A nanobody against the ribosomal silencing factor RsfS

The target is RsfS, a bacterial ribosomal silencing factor, here from Candidatus Kinetoplastibacterium.

Target sequence: MCIDKLQQNIIEILEDLKSQDIVILDTKSNTILFDKMIITTSSSNRHGRAIATNLYKTKNKLNKSIKIEGVENGDWIIVDLEDIVVHIMQKDYRDLYDLESLWNK

Starting nanobody: QVQLVETGGGLVQAGGSLRLSCVASGGTSGILTMGWFRQAPGKERDFVAGIIWPVGYSYYQDSVKGRFTISRDNAKNTVYLQMNSLKPEDTAVYYCKAAVRDPSDPKGHYDVWGRGTLVTVSS

This is the structural model for those sequences.
Amino acid sequence: MCIDKLQQNIIEILEDLKSQDIVILDTKSNTILFDKMIITTSSSNRHGRAIATNLYKTKNKLNKSIKIEGVENGDWIIVDLEDIVVHIMQKDYRDLYDLESLWNK
Amino acid sequence: QVQLVETGGGLVQAGGSLRLSCVASGGTSGILTMGWFRQAPGKERDFVAGIIWPVGYSYYQDSVKGRFTISRDNAKNTVYLQMNSLKPEDTAVYYCKAAVRDPSDPKGHYDVWGRGTLVTVSS
């Protein structure tokens, strides 16, 4: 699956689950580990875990291995889809860490 | 202000192992990420491995994946790089880096670098 189709499938899941403020960053220039980063806001720990669970449940459709970190706490969950890494963050955590500044150097 | 000190470099034969340590001190509560970069003679500094500190998510350059492991000890403010199956092309000065929140700008970050530790892998 090409990276653009993977991105589209992820965005559809995020939109279907009503996550907020989806941002897509091209991370090629700052790292060679993955091509893109997607950041979205969850409304609660439970909402964030629901998003992560849905991404995991569709792994065969996404044709990627999936690594998930932070699901236990739920405030900031990272779903690693090899070429794309998805950050699911509650608003306070998203505002505090401002990952966009970290990767736009 | 945050300061980083690397240790654990040295000379090792190909196929061997080394463990690098990086101790962070100073205002460490703002650390977002820590990681390792390396610079071989005549080359640009390359990313090796990193960890997102609050979550514990680790990530690696493809050339070291499966051979190197990054880990952390939160109580000691220390990040480790376990390097196994070392190759001569791993020879470099290894630098620890931290990305730290700027307390005067909640949307700002600054980088801190260690002085480096030399790893030499002989054939």
């Amino acid at each position: 699956m090409c990276i653009d189709k993977l991105q589209q499938n992820i965005i559809e899941i995020l939109e279907d689950l009503k996550s907020q403020d989806i941002v897509i960053l091209d991370t090629k220039s700052n790292t060679i580990l993955f091509d893109k980063m997607i950041i979205t806001t969850s409304s609660s720990n439970r909402h964030g875990r629901a998003i992560a669970t849905n991404l995991y449940k569709t792994k065969n459709k996404l044709n990627k291995s999936i690594k998930i970190e932070g699901v236990e706490n739920g405030d900031w969950i990272i779903v690693d889809l090899e070429d794309i890494v998805v950050h699911i963050m509650q608003k306070d955590y998203r505002d505090l860490y401002d990952l966009e500044s970290l990767w736009n150097k | 202000q945050v300061q980083l000190v690397e240790t654990g470099g040295g000379l090792v034969q190909a196929g061997g192992s080394l463990r690098l340590s990086c101790v962070a001190s100073g205002g460490t509560s703002g650390i977002l990420t820590m990681g390792w970069f390396r610079q071989a003679p005549g080359k640009e500094r390359d990313f090796v491995a990193g960890i997102i500190w609050p979550v514990g998510y680790s990530y690696y350059q493809d050339s070291v994946k499966g051979r190197f492991t990054i880990s952390r000890d939160n109580a000691k403010n220390t990040v480790y790089l376990q390097m196994n199956s070392l190759k001569p092309e791993d020879t470099a000065v290894y630098y620890c880096k931290a990305a730290v929140r700027d307390p005067s700008d909640p949307k700002g970050h600054y980088d801190v670098w260690g002085r480096g530790t030399l790893v030499t892998v002989s054939s």

The site spans a strand surface bearing Lys67, Glu69, Trp76, Ile78 and Asp80, a loop around Ile32, and a helical stretch from Leu96 to Leu102. Numbering is sequential along each chain, not by an antibody scheme. All structures and outcomes here are computed, not measured.

Each variant is compared with the template, the best design so far. Mutated residues belong to the nanobody, and the residues they touch belong to the target.

The first variant changes valine 55 to glycine and tyrosine 57 to isoleucine, both in CDR2. Val55 rests on Glu69, Trp76 and Ile78, while Tyr57 lies against Lys67, Glu69, Ile78 and Asp80, hydrogen bonding to the last. The pair is predicted to impair binding, and no reliable pose emerges. Lost bulk and the missing hydroxyl may both matter.

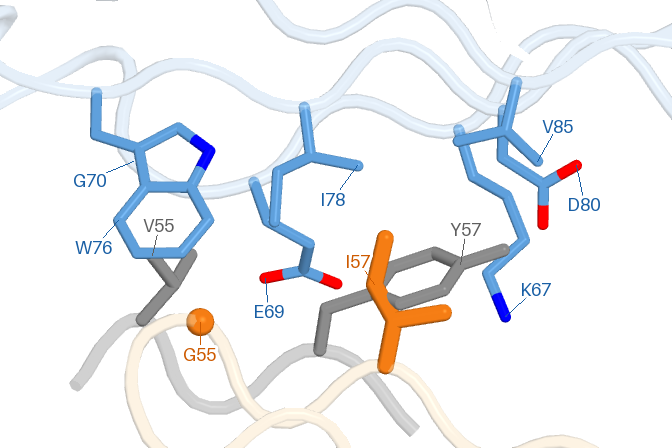
Mutations at 55 and 57 near target Glu69, Trp76, Ile78 and Asp80, with old side chains gray, new ones orange and target residues blue. Here and below, any dashes link polar atoms that lie close in one sampled model; the discussion ignores those that don't recur across predictions.

Tyrosine 59 to leucine in CDR2 comes with alanine 99 to serine in CDR3. Tyr59 touches Leu33, and Ala99 grazes Leu102. Predicted binding is impaired, leaving the placement uncertain. Both mutations may weaken contact with nonpolar neighbors.

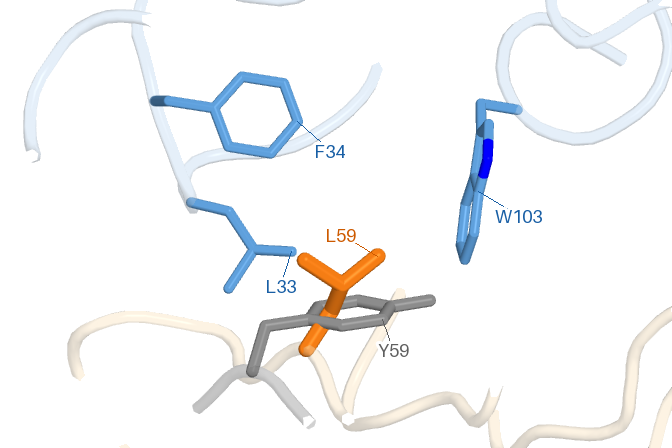
Tyrosine 59 to leucine, with target Leu33, Phe34 and Trp103.

In CDR1, Leu32 sits among Trp76, Tyr97, Leu99 and Leu102, whereas Asp111 in CDR3 has no lasting partner. Changing leucine 32 to glutamine and aspartate 111 to methionine is predicted to impair binding. The complex is poorly defined, perhaps because a polar amide suits this greasy patch badly.

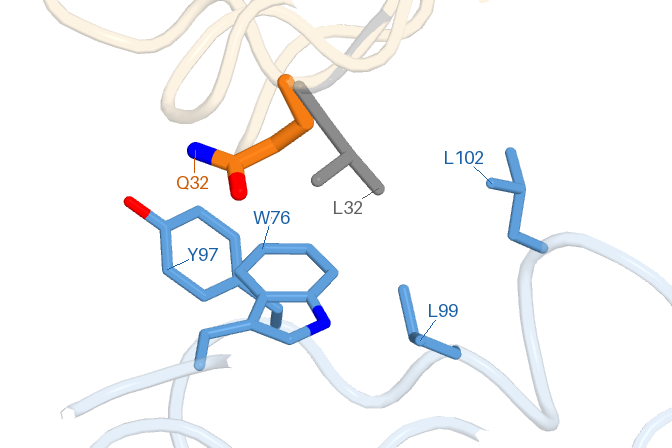
Leucine 32 to glutamine, overlaid near target Trp76, Tyr97, Leu99 and Leu102.

Another variant combines isoleucine 52 to valine, tyrosine 57 to serine and histidine 109 to alanine. Ile52 in CDR2 contacts Trp76, Tyr57 covers the strands, and His109 in CDR3 brushes Ser101 and Leu102. The prediction is impaired binding, without a dependable pose. All three side chains shrink, which probably costs packing.

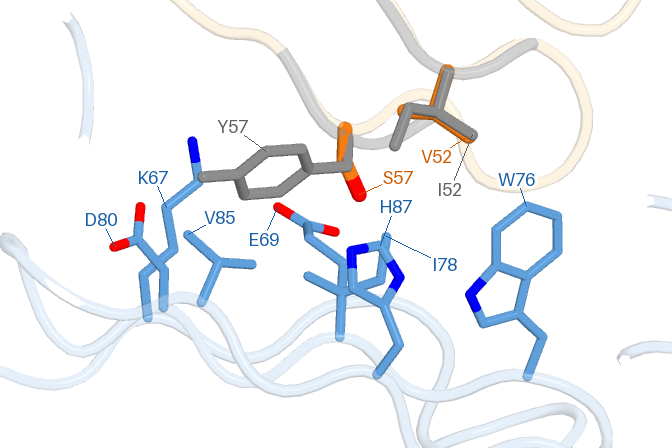
Mutations at 52 and 57, overlaid near target Trp76, Ile78 and Asp80.

Arginine 101 to tryptophan and histidine 109 to methionine alter CDR3, where Arg101 leans on Leu96 and Tyr97 and His109 skims the same helical region. Together they are expected to impair binding. No clear arrangement is found; losing polar groups near target Asp98 is one possible cause.

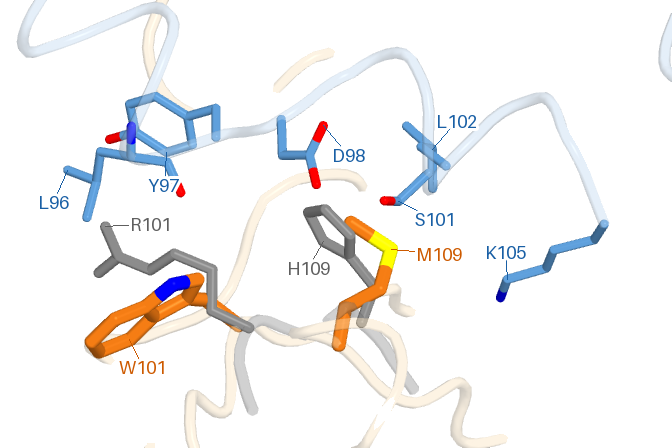
Mutations at 101 and 109, overlaid near target Leu96, Tyr97, Asp98 and Leu102.

Tyrosine 59 to serine replaces the ring touching Leu33, and aspartate 111 to threonine replaces a residue with no regular contact. This is predicted to impair binding, again with an unresolved pose. The ring at 59 may be useful, though neither of its replacements is tested alone.

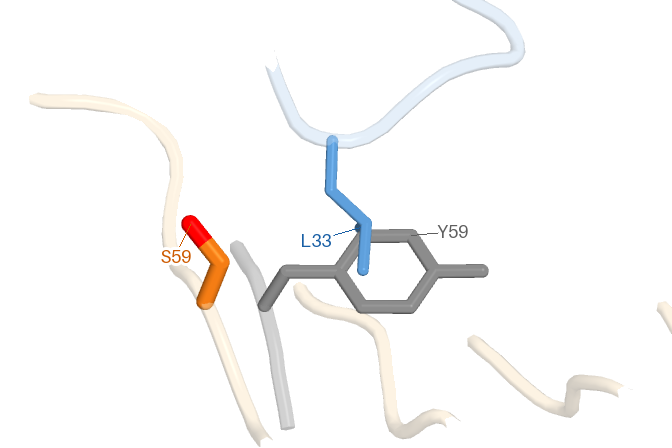
Tyrosine 59 to serine, beside target Leu33.

Next come threonine 33 to valine in CDR1 and arginine 101 to lysine. Thr33 just reaches Leu102, and Arg101 lies on Leu96 and Tyr97. The combination is predicted to improve binding and becomes the template. Val33 now meets Ile32, while Lys101 only grazes Leu96 and Asp98. The nanobody's Phe37 and Tyr59 also gain contact with Ile32, Tyr59 hydrogen bonding to its backbone, although Phe47 loses Leu33. Better enclosure of target Ile32 plausibly explains the gain, but the two mutations are not separated.

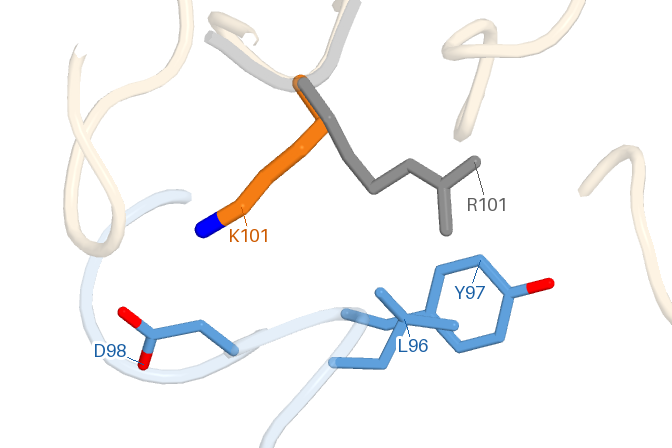
Arginine 101 to lysine, with target Leu96, Tyr97 and Asp98.

Tyrosine 57 to arginine is tested alone. In this template the tyrosine reaches Phe34 and Val85 as well as its earlier partners. Modelled binding is greatly impaired, and no convincing pose remains. Arginine could in principle pair with target Glu69 or Asp80, but charge apparently cannot replace the ring's fit.

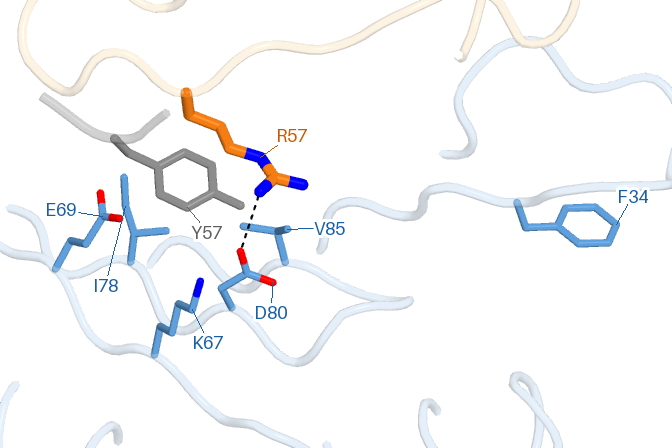
Tyrosine 57 to arginine, with target Phe34, Lys67, Glu69, Ile78 and Asp80.

Valine 55 to threonine and tyrosine 57 to threonine replace the neighbors that share Glu69 and Ile78. They are predicted to impair binding severely. The pose is undetermined, but threonine is probably too short to stand in for tyrosine, and at 55 it brings a hydroxyl toward nonpolar surface.

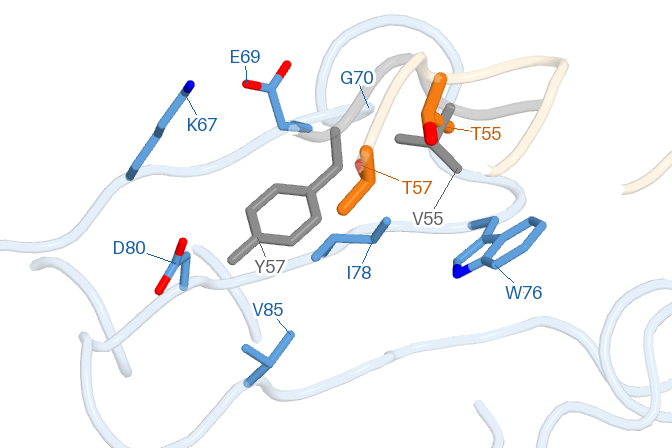
Threonines at 55 and 57, with target Glu69, Trp76, Ile78 and Asp80.

Leucine 32 to methionine is paired with aspartate 111 to tryptophan. Leu32 occupies the patch beside Trp76, and Asp111 by now forms a salt bridge with Lys105. Predicted binding is essentially unchanged, so the template stays. Met32 keeps Tyr97 and Leu102, Trp111 touches Leu102, and the nanobody's Lys101 bonds to the Leu96 backbone. These gains may offset the loss of the salt bridge, of nanobody Lys97's contact with Ile32, and of His109's contacts with Tyr97 and Asp98.

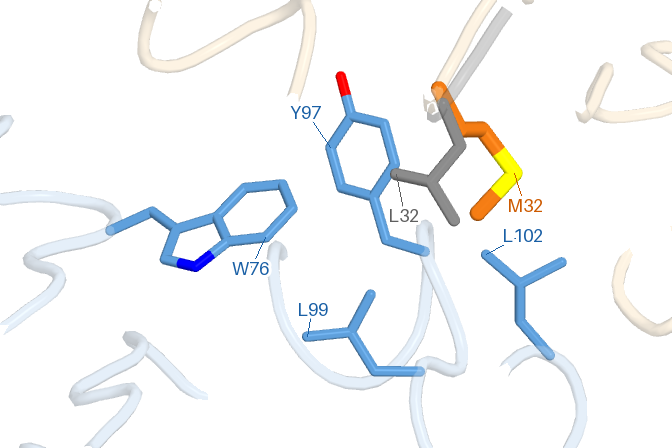
Leucine 32 to methionine, with target Trp76, Tyr97, Leu99 and Leu102.

Tyrosine 57 to histidine puts a smaller ring where the phenol covers Ile78 and bonds to Asp80. The model predicts a large impairment of binding and offers no trustworthy pose. Aromaticity alone seems insufficient, perhaps because histidine is shorter and more polar.

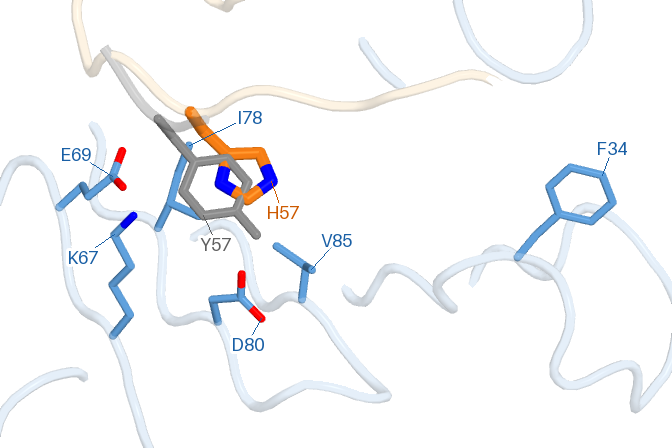
Tyrosine 57 to histidine, with target Phe34, Ile78, Asp80 and Val85.

Three CDR3 mutations follow: alanine 99 to proline, lysine 107 to glutamine and tyrosine 110 to arginine. Ala99 contacts Leu102, the Lys107 backbone bonds to Ser101, and Tyr110 brushes Lys105. Binding is predicted to stay about level, and none is kept. Pro99 adds Ile32, Gln107 only skims Ser101, and Arg110 finds no steady partner. The nanobody's Lys101 gains a salt bridge to Asp98, but its Lys97 and His109 lose contacts, suggesting an even trade.

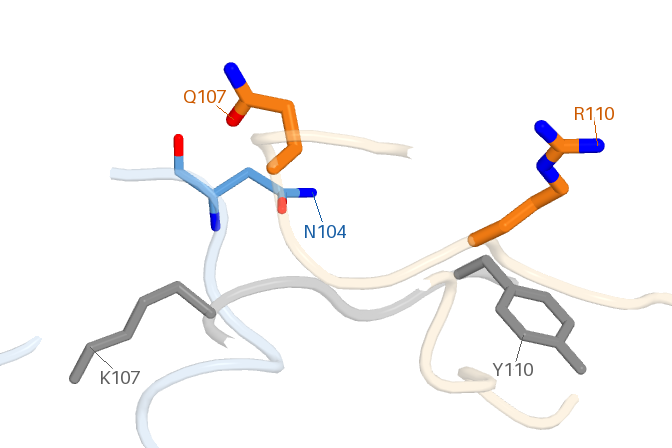
Mutations at 107 and 110, overlaid near target Asn104.

Isoleucine 31 to methionine, leucine 32 to valine and aspartate 105 to asparagine are made together. Of the old residues, only Leu32 holds steady contacts, in the patch beside Trp76. The set is predicted to improve binding and is carried forward. Met31 grazes Tyr97, Val32 lightly touches Tyr97, Leu99 and Leu102, and Asn105 stays clear. These sparse contacts do not explain the gain.

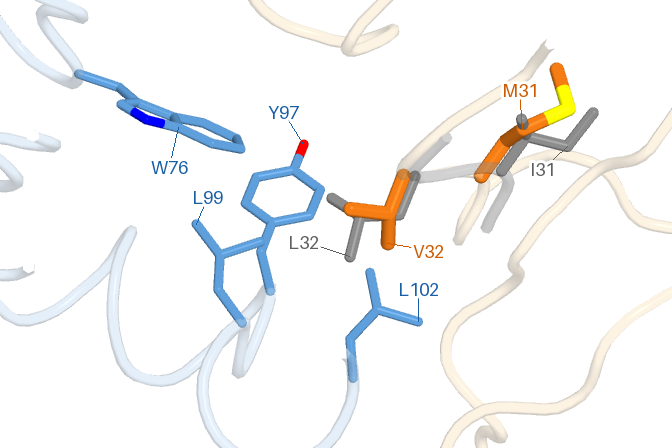
Mutations at 31 and 32, with target Trp76, Tyr97, Leu99 and Leu102.

Valine 100 to leucine and tyrosine 110 to serine change a CDR3 residue without a regular partner and one that skims Lys105. Predicted binding improves, and both enter the template. Their contacts are as slight as before, so any effect may act through the loop's shape.

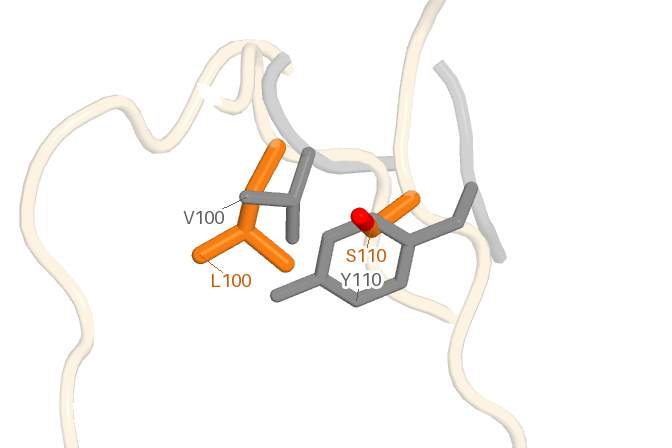
Valine 100 to leucine and tyrosine 110 to serine, with no target residue close enough to draw.

Glycine 35 to lysine in CDR1 accompanies tyrosine 57 to glutamine. Gly35 just touches Ile32, while Tyr57 lies on Glu69, Ile78, Asp80 and Val85. The variant is expected to impair binding sharply and has no settled pose. Lysine may crowd target Ile32, and glutamine can hydrogen bond but lacks a broad ring.

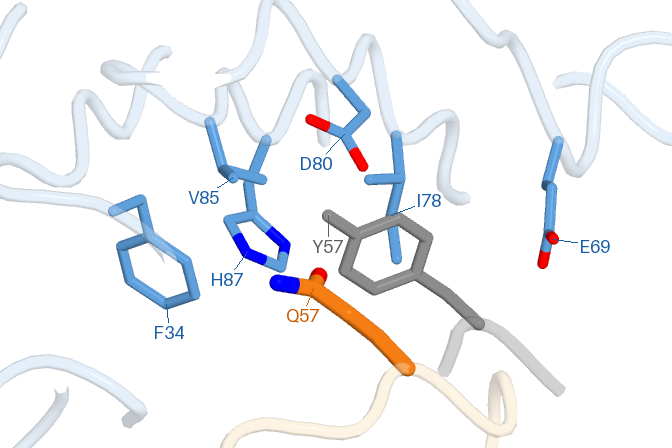
Tyrosine 57 to glutamine, with target Glu69, Ile78, Asp80 and Val85.

A further variant joins valine 33 to isoleucine, tyrosine 57 to tryptophan and histidine 109 to methionine. Val33 contacts Ile32, and Tyr57 bonds to Asp80. His109 now touches Asp98, Ser101 and Leu102, bonds to the Tyr97 backbone, and bonds through its own backbone to Lys105. Predicted binding is heavily impaired, with no credible placement. The larger side chains may not fit, and methionine lacks histidine's hydrogen-bonding ring.

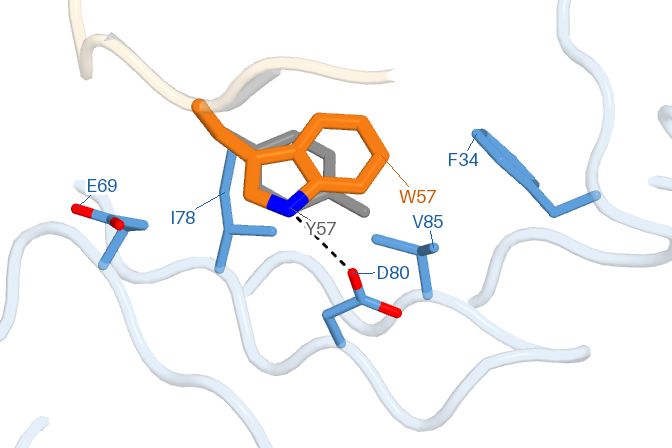
Tyrosine 57 to tryptophan, with target Phe34, Glu69, Ile78 and Asp80.

Serine 104 to aspartate alters a CDR3 residue with no persistent target contact. It is predicted to improve binding and is retained. Asp104 likewise has no steady partner, though the nanobody's framework Gln61 gains contact with Phe34. The benefit is probably indirect.

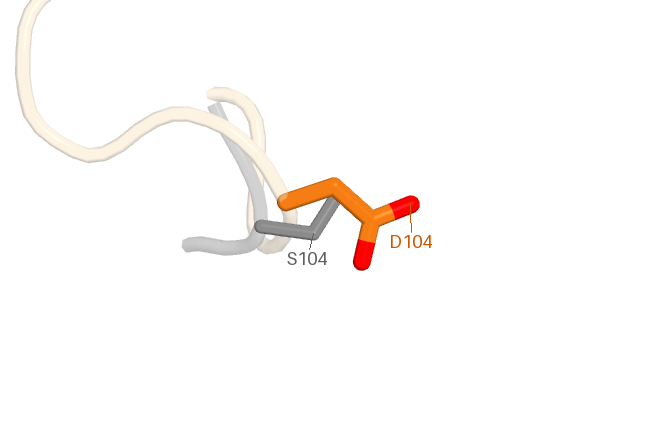
Serine 104 to aspartate, with no target residue close enough to draw.

This variant is the best overall, with a confidently modelled interface and far better predicted binding than the start. It carries Met31, Val32, Val33, Leu100, Lys101, Asp104, Asn105 and Ser110.

Final nanobody: QVQLVETGGGLVQAGGSLRLSCVASGGTSGMVVMGWFRQAPGKERDFVAGIIWPVGYSYYQDSVKGRFTISRDNAKNTVYLQMNSLKPEDTAVYYCKAALKDPDNPKGHSDVWGRGTLVTVSS

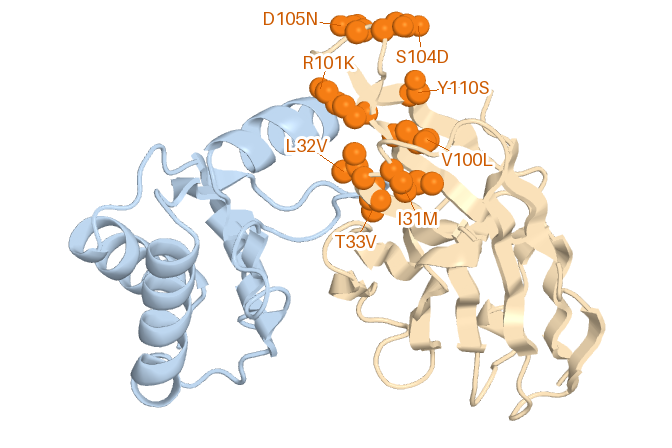
The final complex, with the target pale blue, the nanobody pale orange and mutated side chains as orange spheres.

The predictions favor, above all, tyrosine at nanobody position 57, covering target Ile78 and Val85 and hydrogen bonding to Asp80. Every variant replacing it fares worse, including the single changes to arginine and histidine. Beside it, the nanobody's nonpolar Ile52, Pro54 and Val55 cover target Trp76. Target Ile32 is best surrounded by Val33, Phe37, Phe47, Tyr59 and the stem of Lys97.

On the helical side, the models favor a nonpolar residue at nanobody position 32 and polar partners in CDR3: His109 for the target's Tyr97 backbone, Lys101 for Asp98 and Asp111 for Lys105, although that last bridge appears exchangeable. They argue against shrinking the CDR2 side chains, placing a polar group at 32 or adding a long charged residue at 35, with the caution that this evidence comes from combined mutations.